# Substitutions in an antibody Fv against a helix-turn-helix domain protein

The target is a helix-turn-helix domain protein from Phycisphaerae: MNQVLTEVEYVNAPVLALRPREAAKALGLGERKLWELTNRGIIPHIKLDKCVLYPVDALRAWLVHHASGGERQ

The starting Fv, numbered sequentially along each chain: VH: EVQLVESGGGLVQPGGSLRLSCAASGLTISDKWMSWVRQAPGKGLEWVSVFTDDDDTANADSVKGRFTISRDNSKNTLYLQMNSLRAEDTAVYYCARVQFFKMFSVWGQGTTVTVSS VL: DIQMTQSPSSLSASVGDRVTITCRASQSIGIAVNWYQQKPGKAPKLLIYAAKFLHSGVPSRFSGSGSGTDFTLTISSLQPEDFAIYYCQESRPGSGVWTFGPGTKVDIK

Predicted complex (target, then binder):
Amino acid sequence: MNQVLTEVEYVNAPVLALRPREAAKALGLGERKLWELTNRGIIPHIKLDKCVLYPVDALRAWLVHHASGGERQ
Amino acid sequence: EVQLVESGGGLVQPGGSLRLSCAASGLTISDKWMSWVRQAPGKGLEWVSVFTDDDDTANADSVKGRFTISRDNSKNTLYLQMNSLRAEDTAVYYCARVQFFKMFSVWGQGTTVTVSS
Amino acid sequence: DIQMTQSPSSLSASVGDRVTITCRASQSIGIAVNWYQQKPGKAPKLLIYAAKFLHSGVPSRFSGSGSGTDFTLTISSLQPEDFAIYYCQESRPGSGVWTFGPGTKVDIK
Repeated sequence: MNQVLTEVEYVNAPVLALRPREAAKALGLGERKLWELTNRGIIPHIKLDKCVLYPVDALRAWLVHHASGGERQ
Repeated sequence: EVQLVESGGGLVQPGGSLRLSCAASGLTISDKWMSWVRQAPGKGLEWVSVFTDDDDTANADSVKGRFTISRDNSKNTLYLQMNSLRAEDTAVYYCARVQFFKMFSVWGQGTTVTVSS
Repeated sequence: DIQMTQSPSSLSASVGDRVTITCRASQSIGIAVNWYQQKPGKAPKLLIYAAKFLHSGVPSRFSGSGSGTDFTLTISSLQPEDFAIYYCQESRPGSGVWTFGPGTKVDIK
């Protein structure tokens, strides 16, 4: 019997958080620069044990926040 | 674990001076935003001063010209030099780390300054 | 300069209650609000940043909402450890001034 529905509609699932390489690309930064800004506490991130994730919605909010008033951290 | 430990509070007469210290552990402060925030007895929180990751500083208008924030990177310690103290400077003084969205993400336990005759 | 106000200034509630605290900015500040909890004799603790984002380690019963001038902190089911004073803070970039609201005290009924 063909299980037509085994290809469940896992299509266009939202990306909730980015890994460092993906975040650097999305922000137009080098990975070294992203890491520097992350360690300095400048860019929104989550530490989960030994990995770092960048929540997409927090990054969007941060970009708007940074752009609207931006001359001083 | 990040810890911030304030010290140097005490009783001082109006017009006097006092230097507060904030020793950091688990965090290197040399490239971070660090801040002092105070709270008068029974009152709310008041920002006092900030030291930025690139060595700029800013002070609240209420303390401008009287207070100076500084840091010693070799000792991983933030300072607040308080001169020309007034009764309204009486408060608990907290040291805090500042991160994205200007959030005060880590706080010390506070040190109490009392300015009284 | 931005003025921040909070309402109510104090409230009494029972364990299990839903509690809502509001913060108002004197002009539109987008989502630039952080929320803090302070227990007696203790330093403040960050709860919420940028109006709605929960800080690491903060229980999920805390939530934030709002934009523009009106912001809300909600505790969905009040716990004994939640009796404290709650402060909002304006967090717009580009100012040399950092403003806290006056606080809202949540007491045991």

Every structure and outcome here is computed, and none of the effects on binding has been tested by experiment.

## Step 1

Q: Heavy Phe100 lies against target Ile42, Ile43 and Pro44 and shares a backbone hydrogen bond with Gly41. Light Phe53 covers target Asp57, Ala58 and Ala61. What happens when heavy F100Y and light F53Y add a hydroxyl to each ring?

A: The variant scores below the starting design, which remains the incumbent. No reliable binding arrangement emerges, and the two hydroxyls cannot be judged separately here.

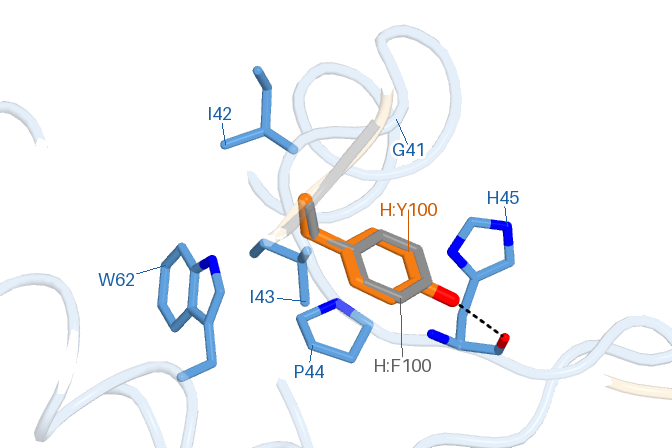
Heavy F100Y, with the old side chain gray, the new one orange, and target Gly41 through His45 and Trp62 blue. Each close-up shows one of several predicted models, with close polar atoms joined by dashes; the discussion ignores those that don't recur across predictions.

## Step 2

Q: Heavy Phe101 rests on target Ala61, Trp62 and His65, while light Ser91 grazes that histidine. How do heavy F101Q and light S91R fare?

A: The modelled interaction gets weaker, and the pair is dropped. The pose is uncertain, but losing an aromatic face or crowding in an arginine could each be costly.

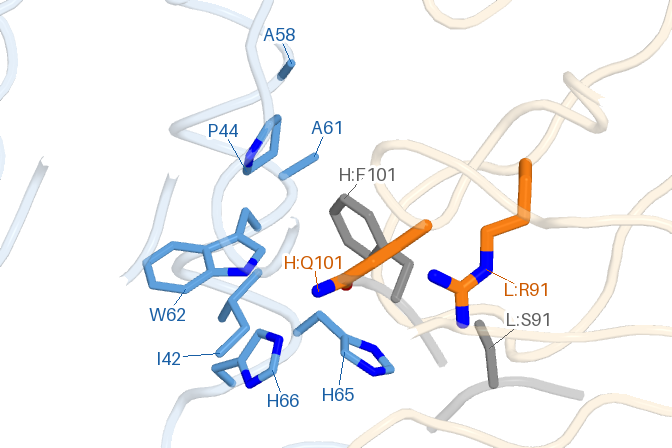
Heavy F101Q and light S91R near target Ala61, Trp62, His65 and His66.

## Step 3

Q: Heavy F100G removes the ring beside target Ile42, Ile43 and Pro44, leaving the backbone that bonds to Gly41. What follows?

A: It scores below the incumbent and cannot be placed with confidence. The ring probably supplies needed packing, and glycine may also loosen CDR-H3.

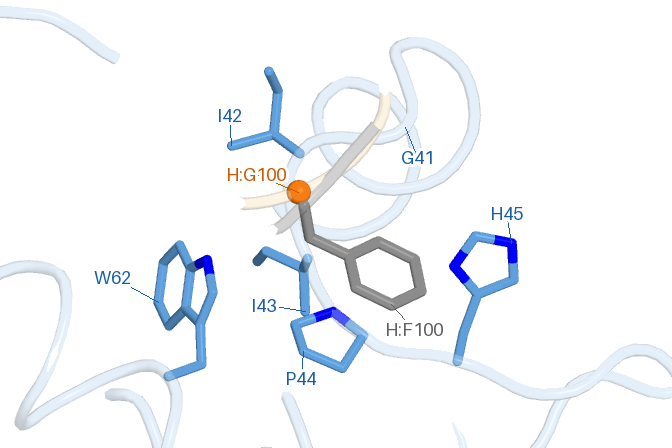
Heavy F100G laid onto the incumbent's pose, beside target Gly41 through His45.

## Step 4

Q: Light F53M replaces the ring over target Asp57, Ala58 and Ala61 with a flexible, nonpolar chain. How does the interface respond?

A: The modelled interaction weakens, so phenylalanine stays. The new contacts are unresolved, though small alanines plausibly leave a flat patch of helix that a rigid ring covers better.

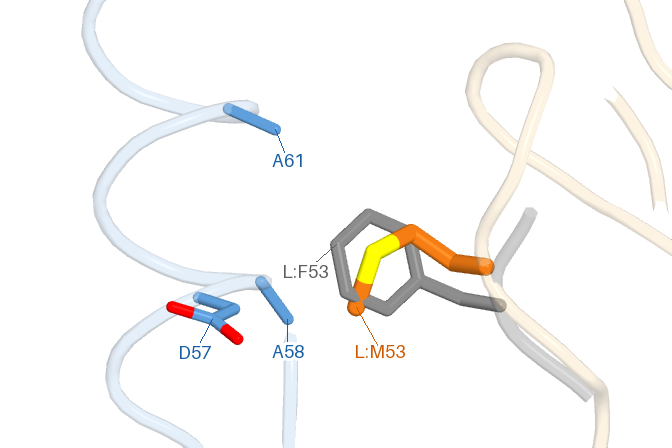
Light F53M beside target Asp57, Ala58 and Ala61.

## Step 5

Q: Heavy Asp53 forms a salt bridge with target Arg40, and light Gly96 has no lasting target contact. What do heavy D53N and light G96S do?

A: The variant scores about level with the incumbent, which is retained. Heavy Asn53 hydrogen-bonds to target Arg40, suggesting that a neutral polar partner can stand in for the charge.

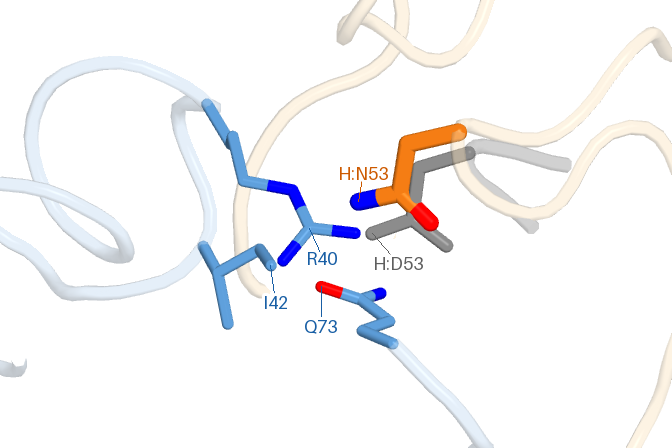
Heavy D53N with target Arg40, Ile42 and Gln73.

## Step 6

Q: Heavy Phe100 lines the target loop from Gly41 to Pro44, and heavy Lys102 just reaches target Gln73. What comes of heavy F100Y with heavy K102G?

A: The modelled interaction gets stronger, and both substitutions carry forward. Heavy Tyr100 keeps the old contacts and adds a hydrogen bond to the backbone of target His45. Heavy Gly102 bonds backbone to backbone with target Gln73. Either bond could contribute, and the result hints that light F53Y was the liability in step 1.

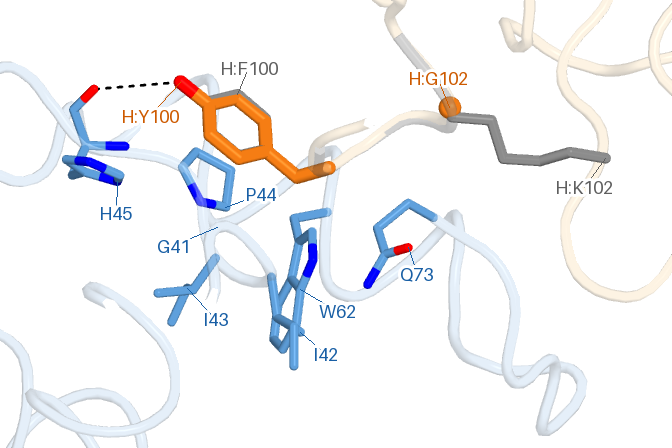
Heavy F100Y and K102G with target Gly41 through His45 and Gln73.

## Step 7

Q: Light Ile31 touches target Ala61, and light Phe53 spans target Asp57, Ala58 and Ala61. Where do light I31E and F53Y land?

A: They score far below the incumbent, without a dependable pose. Both add polarity over an alanine patch, and target Asp57 might repel the glutamate.

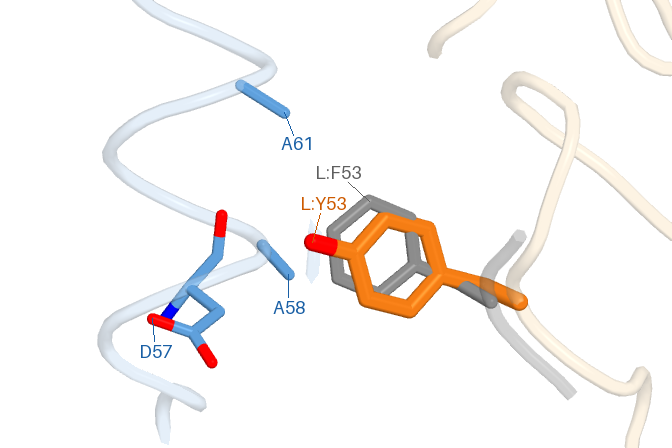
Light F53Y beside target Asp57, Ala58 and Ala61.

## Step 8

Q: Heavy Asp53 pairs with target Arg40, while heavy Phe101 now meets target Pro44 as well as Ala61, Trp62 and His65. What about heavy D53Q and F101L?

A: The modelled interaction gets much weaker, and neither is kept. With the geometry unsettled, both the lost charge and the lost ring are possible causes.

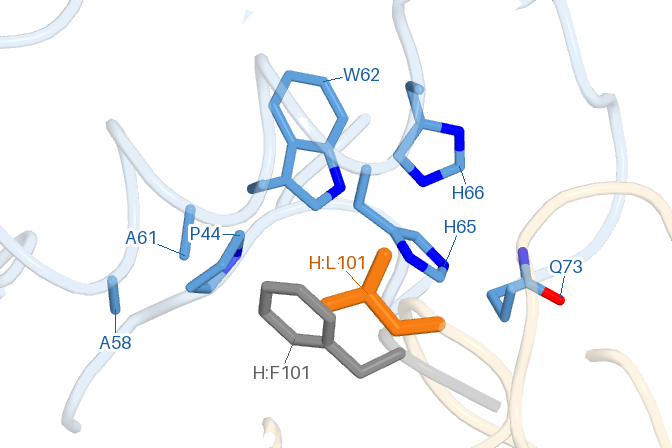
Heavy F101L overlaid on the incumbent's pose, near target Pro44, Ala61, Trp62 and His65.

## Step 9

Q: Heavy D31E lengthens an acid lying against target Arg40. What happens when it accompanies heavy F101L, which replaces the ring on target Trp62 and its neighbours?

A: This pair also scores far below the incumbent and finds no convincing pose. Leucine is common to both steps, which suggests, without isolating the cause, that this site prefers an aromatic ring.

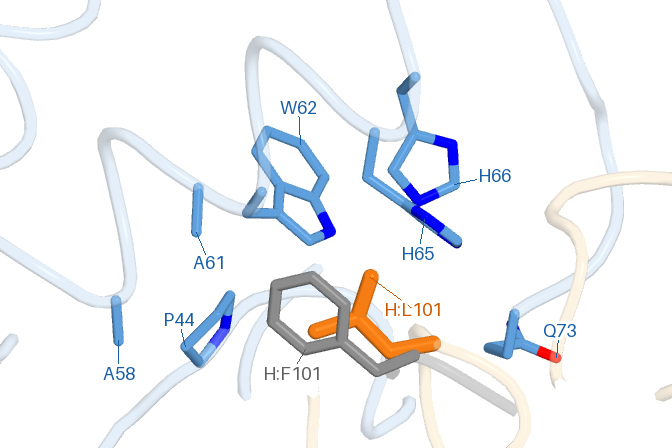
Heavy F101L placed on the incumbent's pose, with target Pro44, Ala61, Trp62 and His65.

## Step 10

Q: Heavy F101S puts serine in place of the ring on target Pro44, Ala61, Trp62 and His65. Light G96E adds charge at a position without a steady target partner. What is the effect?

A: A much weaker modelled interaction leaves the incumbent in place. No clear arrangement is predicted. Serine probably leaves the ring's site unfilled, although the glutamate may contribute.

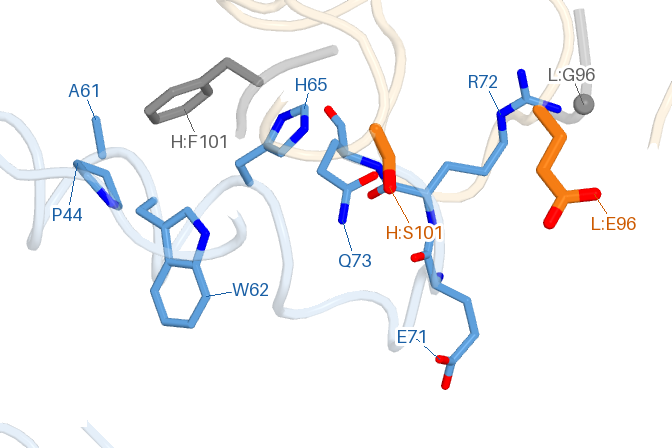
Heavy F101S and light G96E laid onto the incumbent's pose, with target Trp62, His65 and Glu71 through Gln73.

## Step 11

Q: Light Ala32 brushes target His65. What does removing its methyl group with light A32G do?

A: The variant scores above the incumbent and replaces it. Light Gly32 still only brushes the histidine, but elsewhere heavy Lys32 gains packing against target Asn39. The smaller residue may let the Fv settle a little differently.

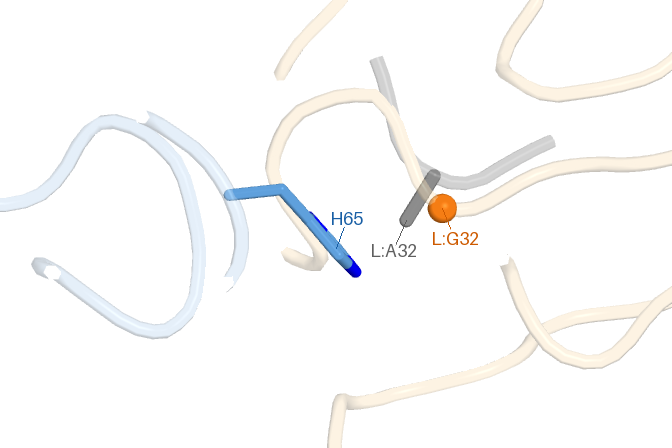
Light A32G beside target His65.

## Step 12

Q: Heavy Arg97 skims target Asn39, Arg40 and Gly41, while light Ile29 makes no consistent target contact. How do heavy R97K and light I29N compare with the incumbent?

A: They score far below it, and the pose becomes uncertain. Such faint contacts do not explain the loss. Either original residue may help support the antibody's own loops.

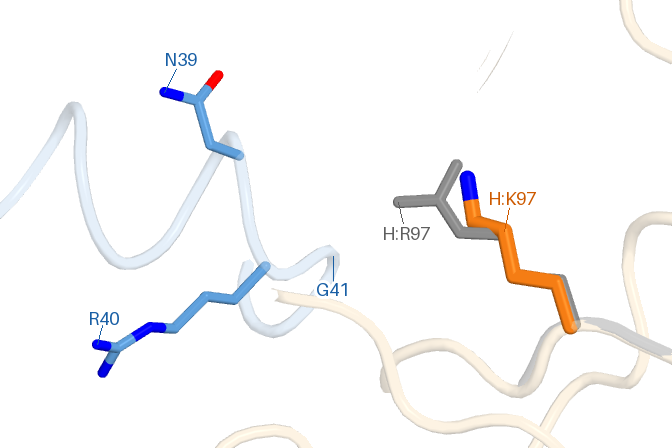
Heavy R97K overlaid on the incumbent's pose, near target Asn39, Arg40 and Gly41.

## Step 13

Q: Heavy Lys32 lies along target Asn39 and Arg40 and hydrogen-bonds to the Asn39 backbone. Light Ser28 has no regular target partner. What follows from heavy K32T and light S28E?

A: The modelled interaction gets weaker, so both are discarded. Heavy Thr32 only grazes target Arg40, and light Glu28 remains unengaged. Threonine is probably too short to preserve the lysine's contacts.

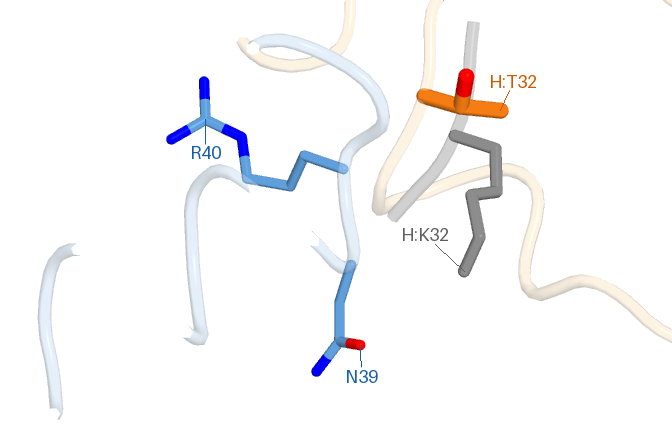
Heavy K32T beside target Asn39 and Arg40.

## Step 14

Q: Heavy Met34 lacks a stable target contact, and heavy Gln99 lightly touches target Gly41 and His45. What do heavy M34L and Q99M bring?

A: The modelled interaction strengthens, making this the incumbent. Heavy Met99 keeps those faint contacts and adds one with target Gln73, while heavy Leu34 stays out of the interface. The contacts explain little, though better packing within the antibody is possible.

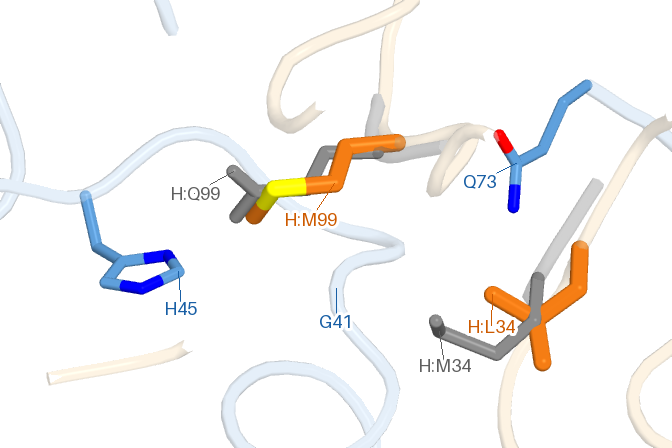
Heavy Q99M and M34L with target Gly41, His45 and Gln73.

## Step 15

Q: Heavy Tyr100 engages target Gly41 through His45, and light Phe53 covers target Asp57, Ala58 and Ala61. What if heavy Y100L and light F53L make both aliphatic?

A: The result scores far below the incumbent, with no trustworthy pose. Leucine offers neither a flat face nor a hydroxyl, so either site could suffer.

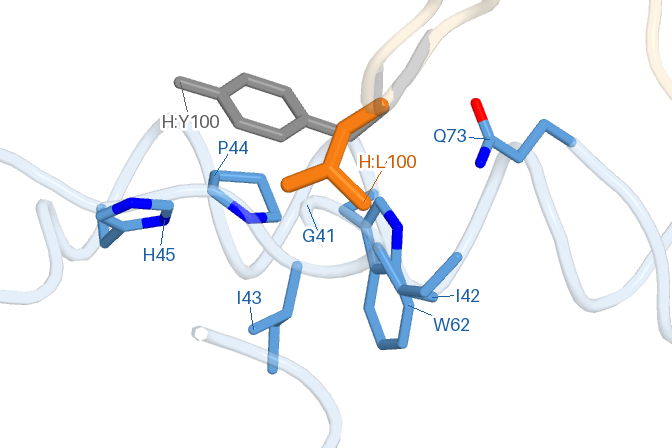
Heavy Y100L placed on the incumbent's pose, beside target Gly41 through His45.

## Step 16

Q: Heavy Asp54 forms a salt bridge with target Arg72, and heavy Phe101 sits on target Ala61, Trp62 and His65. How do heavy D54N and F101M fare?

A: The modelled interaction gets weaker, and the incumbent stands. The salt bridge disappears, and heavy Met101 keeps target Trp62 and His65 but loses Ala61. Heavy Tyr100 also loses its bond to target His45. Any of these losses could matter.

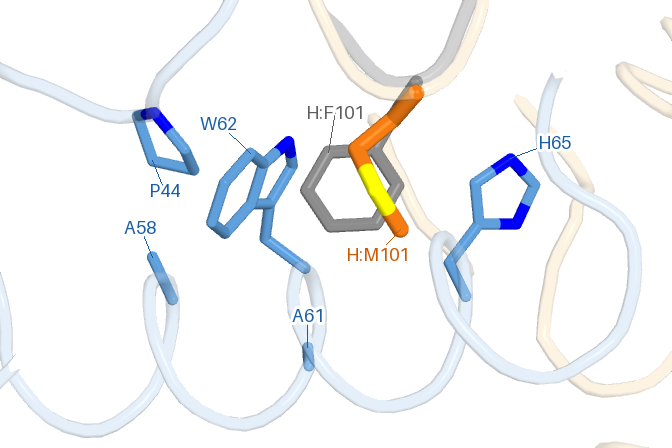
Heavy F101M near target Pro44, Ala61, Trp62 and His65.

## Step 17

Q: Heavy Trp33 leans on target Arg72 and Gln73, and light Gly96 now just reaches that glutamine. What results from heavy W33I with light G96W?

A: The pair scores above the incumbent and is adopted. Heavy Ile33 merely grazes target Ile42, and light Trp96 has no persistent target contact. The contacts do not account for the gain, and neither substitution can be credited alone.

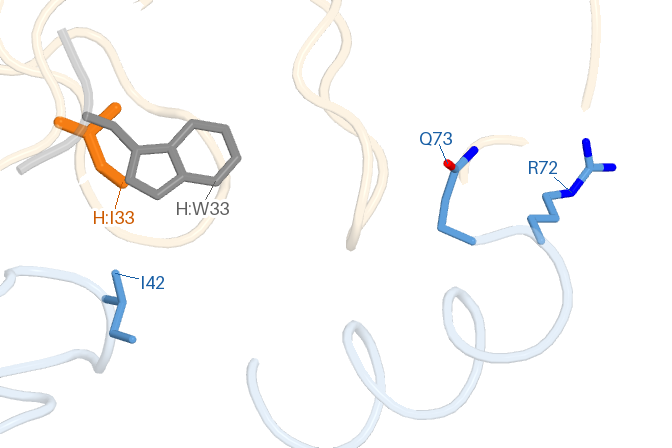
Heavy W33I with target Ile42, Arg72 and Gln73.

## Step 18

Q: Neither heavy Ala58 nor light His55 steadily touches the target. What do heavy A58Y and light H55Q change?

A: The variant scores below the incumbent and is set aside. Both new residues remain unengaged, and heavy Asp54 gains a salt bridge with target Arg40, so the contacts leave the decline unexplained.

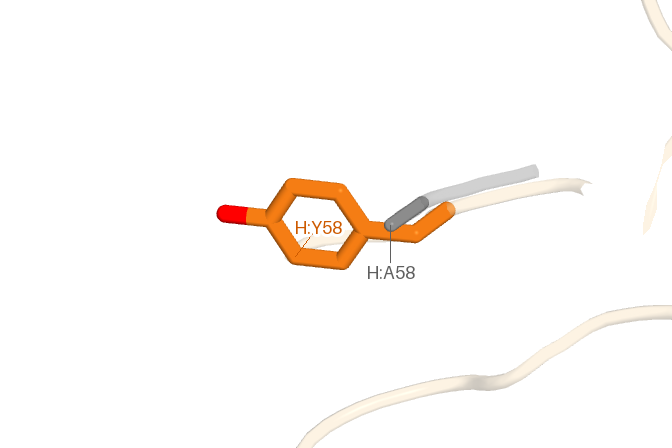
Heavy A58Y, with no target residue close enough to draw.

## The final design and what the target wants

The best design comes from step 17 and scores far above the start, with a confidently predicted interface. It carries heavy W33I, M34L, Q99M, F100Y and K102G, plus light A32G and G96W.

Its sequence: VH: EVQLVESGGGLVQPGGSLRLSCAASGLTISDKILSWVRQAPGKGLEWVSVFTDDDDTANADSVKGRFTISRDNSKNTLYLQMNSLRAEDTAVYYCARVMYFGMFSVWGQGTTVTVSS VL: DIQMTQSPSSLSASVGDRVTITCRASQSIGIGVNWYQQKPGKAPKLLIYAAKFLHSGVPSRFSGSGSGTDFTLTISSLQPEDFAIYYCQESRPGSWVWTFGPGTKVDIK

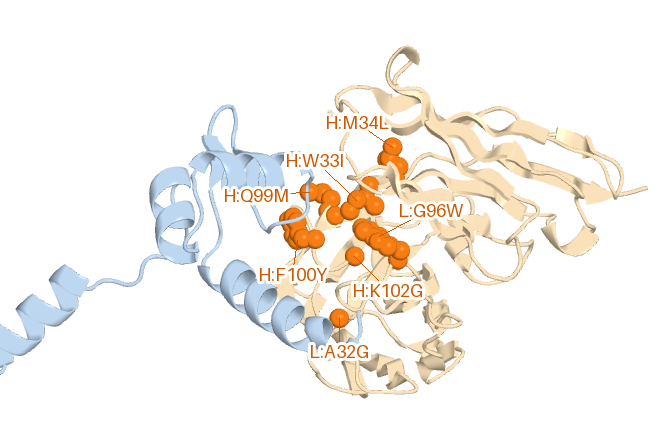
The final complex, with the target pale blue, the binder pale orange and side chains that differ from the start as orange spheres.

The predictions favor three aromatic anchors. Heavy Tyr100 packs along target Ile42 to Pro44 and hydrogen-bonds to the backbones of Gly41 and His45. Heavy Phe101 covers target Ala61, Trp62 and His65, and light Phe53 covers target Asp57, Ala58 and Ala61. Nonpolar neighbours extend the patch: heavy Met99 on target Gly41, light Ile31 on target Ala61, and light Pro93 on target His65, His66 and Gly69.

Around target Asn39 and Arg40, they favor polar partners: heavy Asp31, the long heavy Lys32, and a hydrogen-bond acceptor at heavy 53, where aspartate and asparagine appear comparable. Glycine is preferred at light 32. The other retained substitutions have support only as pairs.

The predictions argue against replacing heavy Phe101 or light Phe53, removing the ring at heavy 100, or shortening heavy Lys32. Every variant that does so scores below its incumbent, although most also carry a second substitution.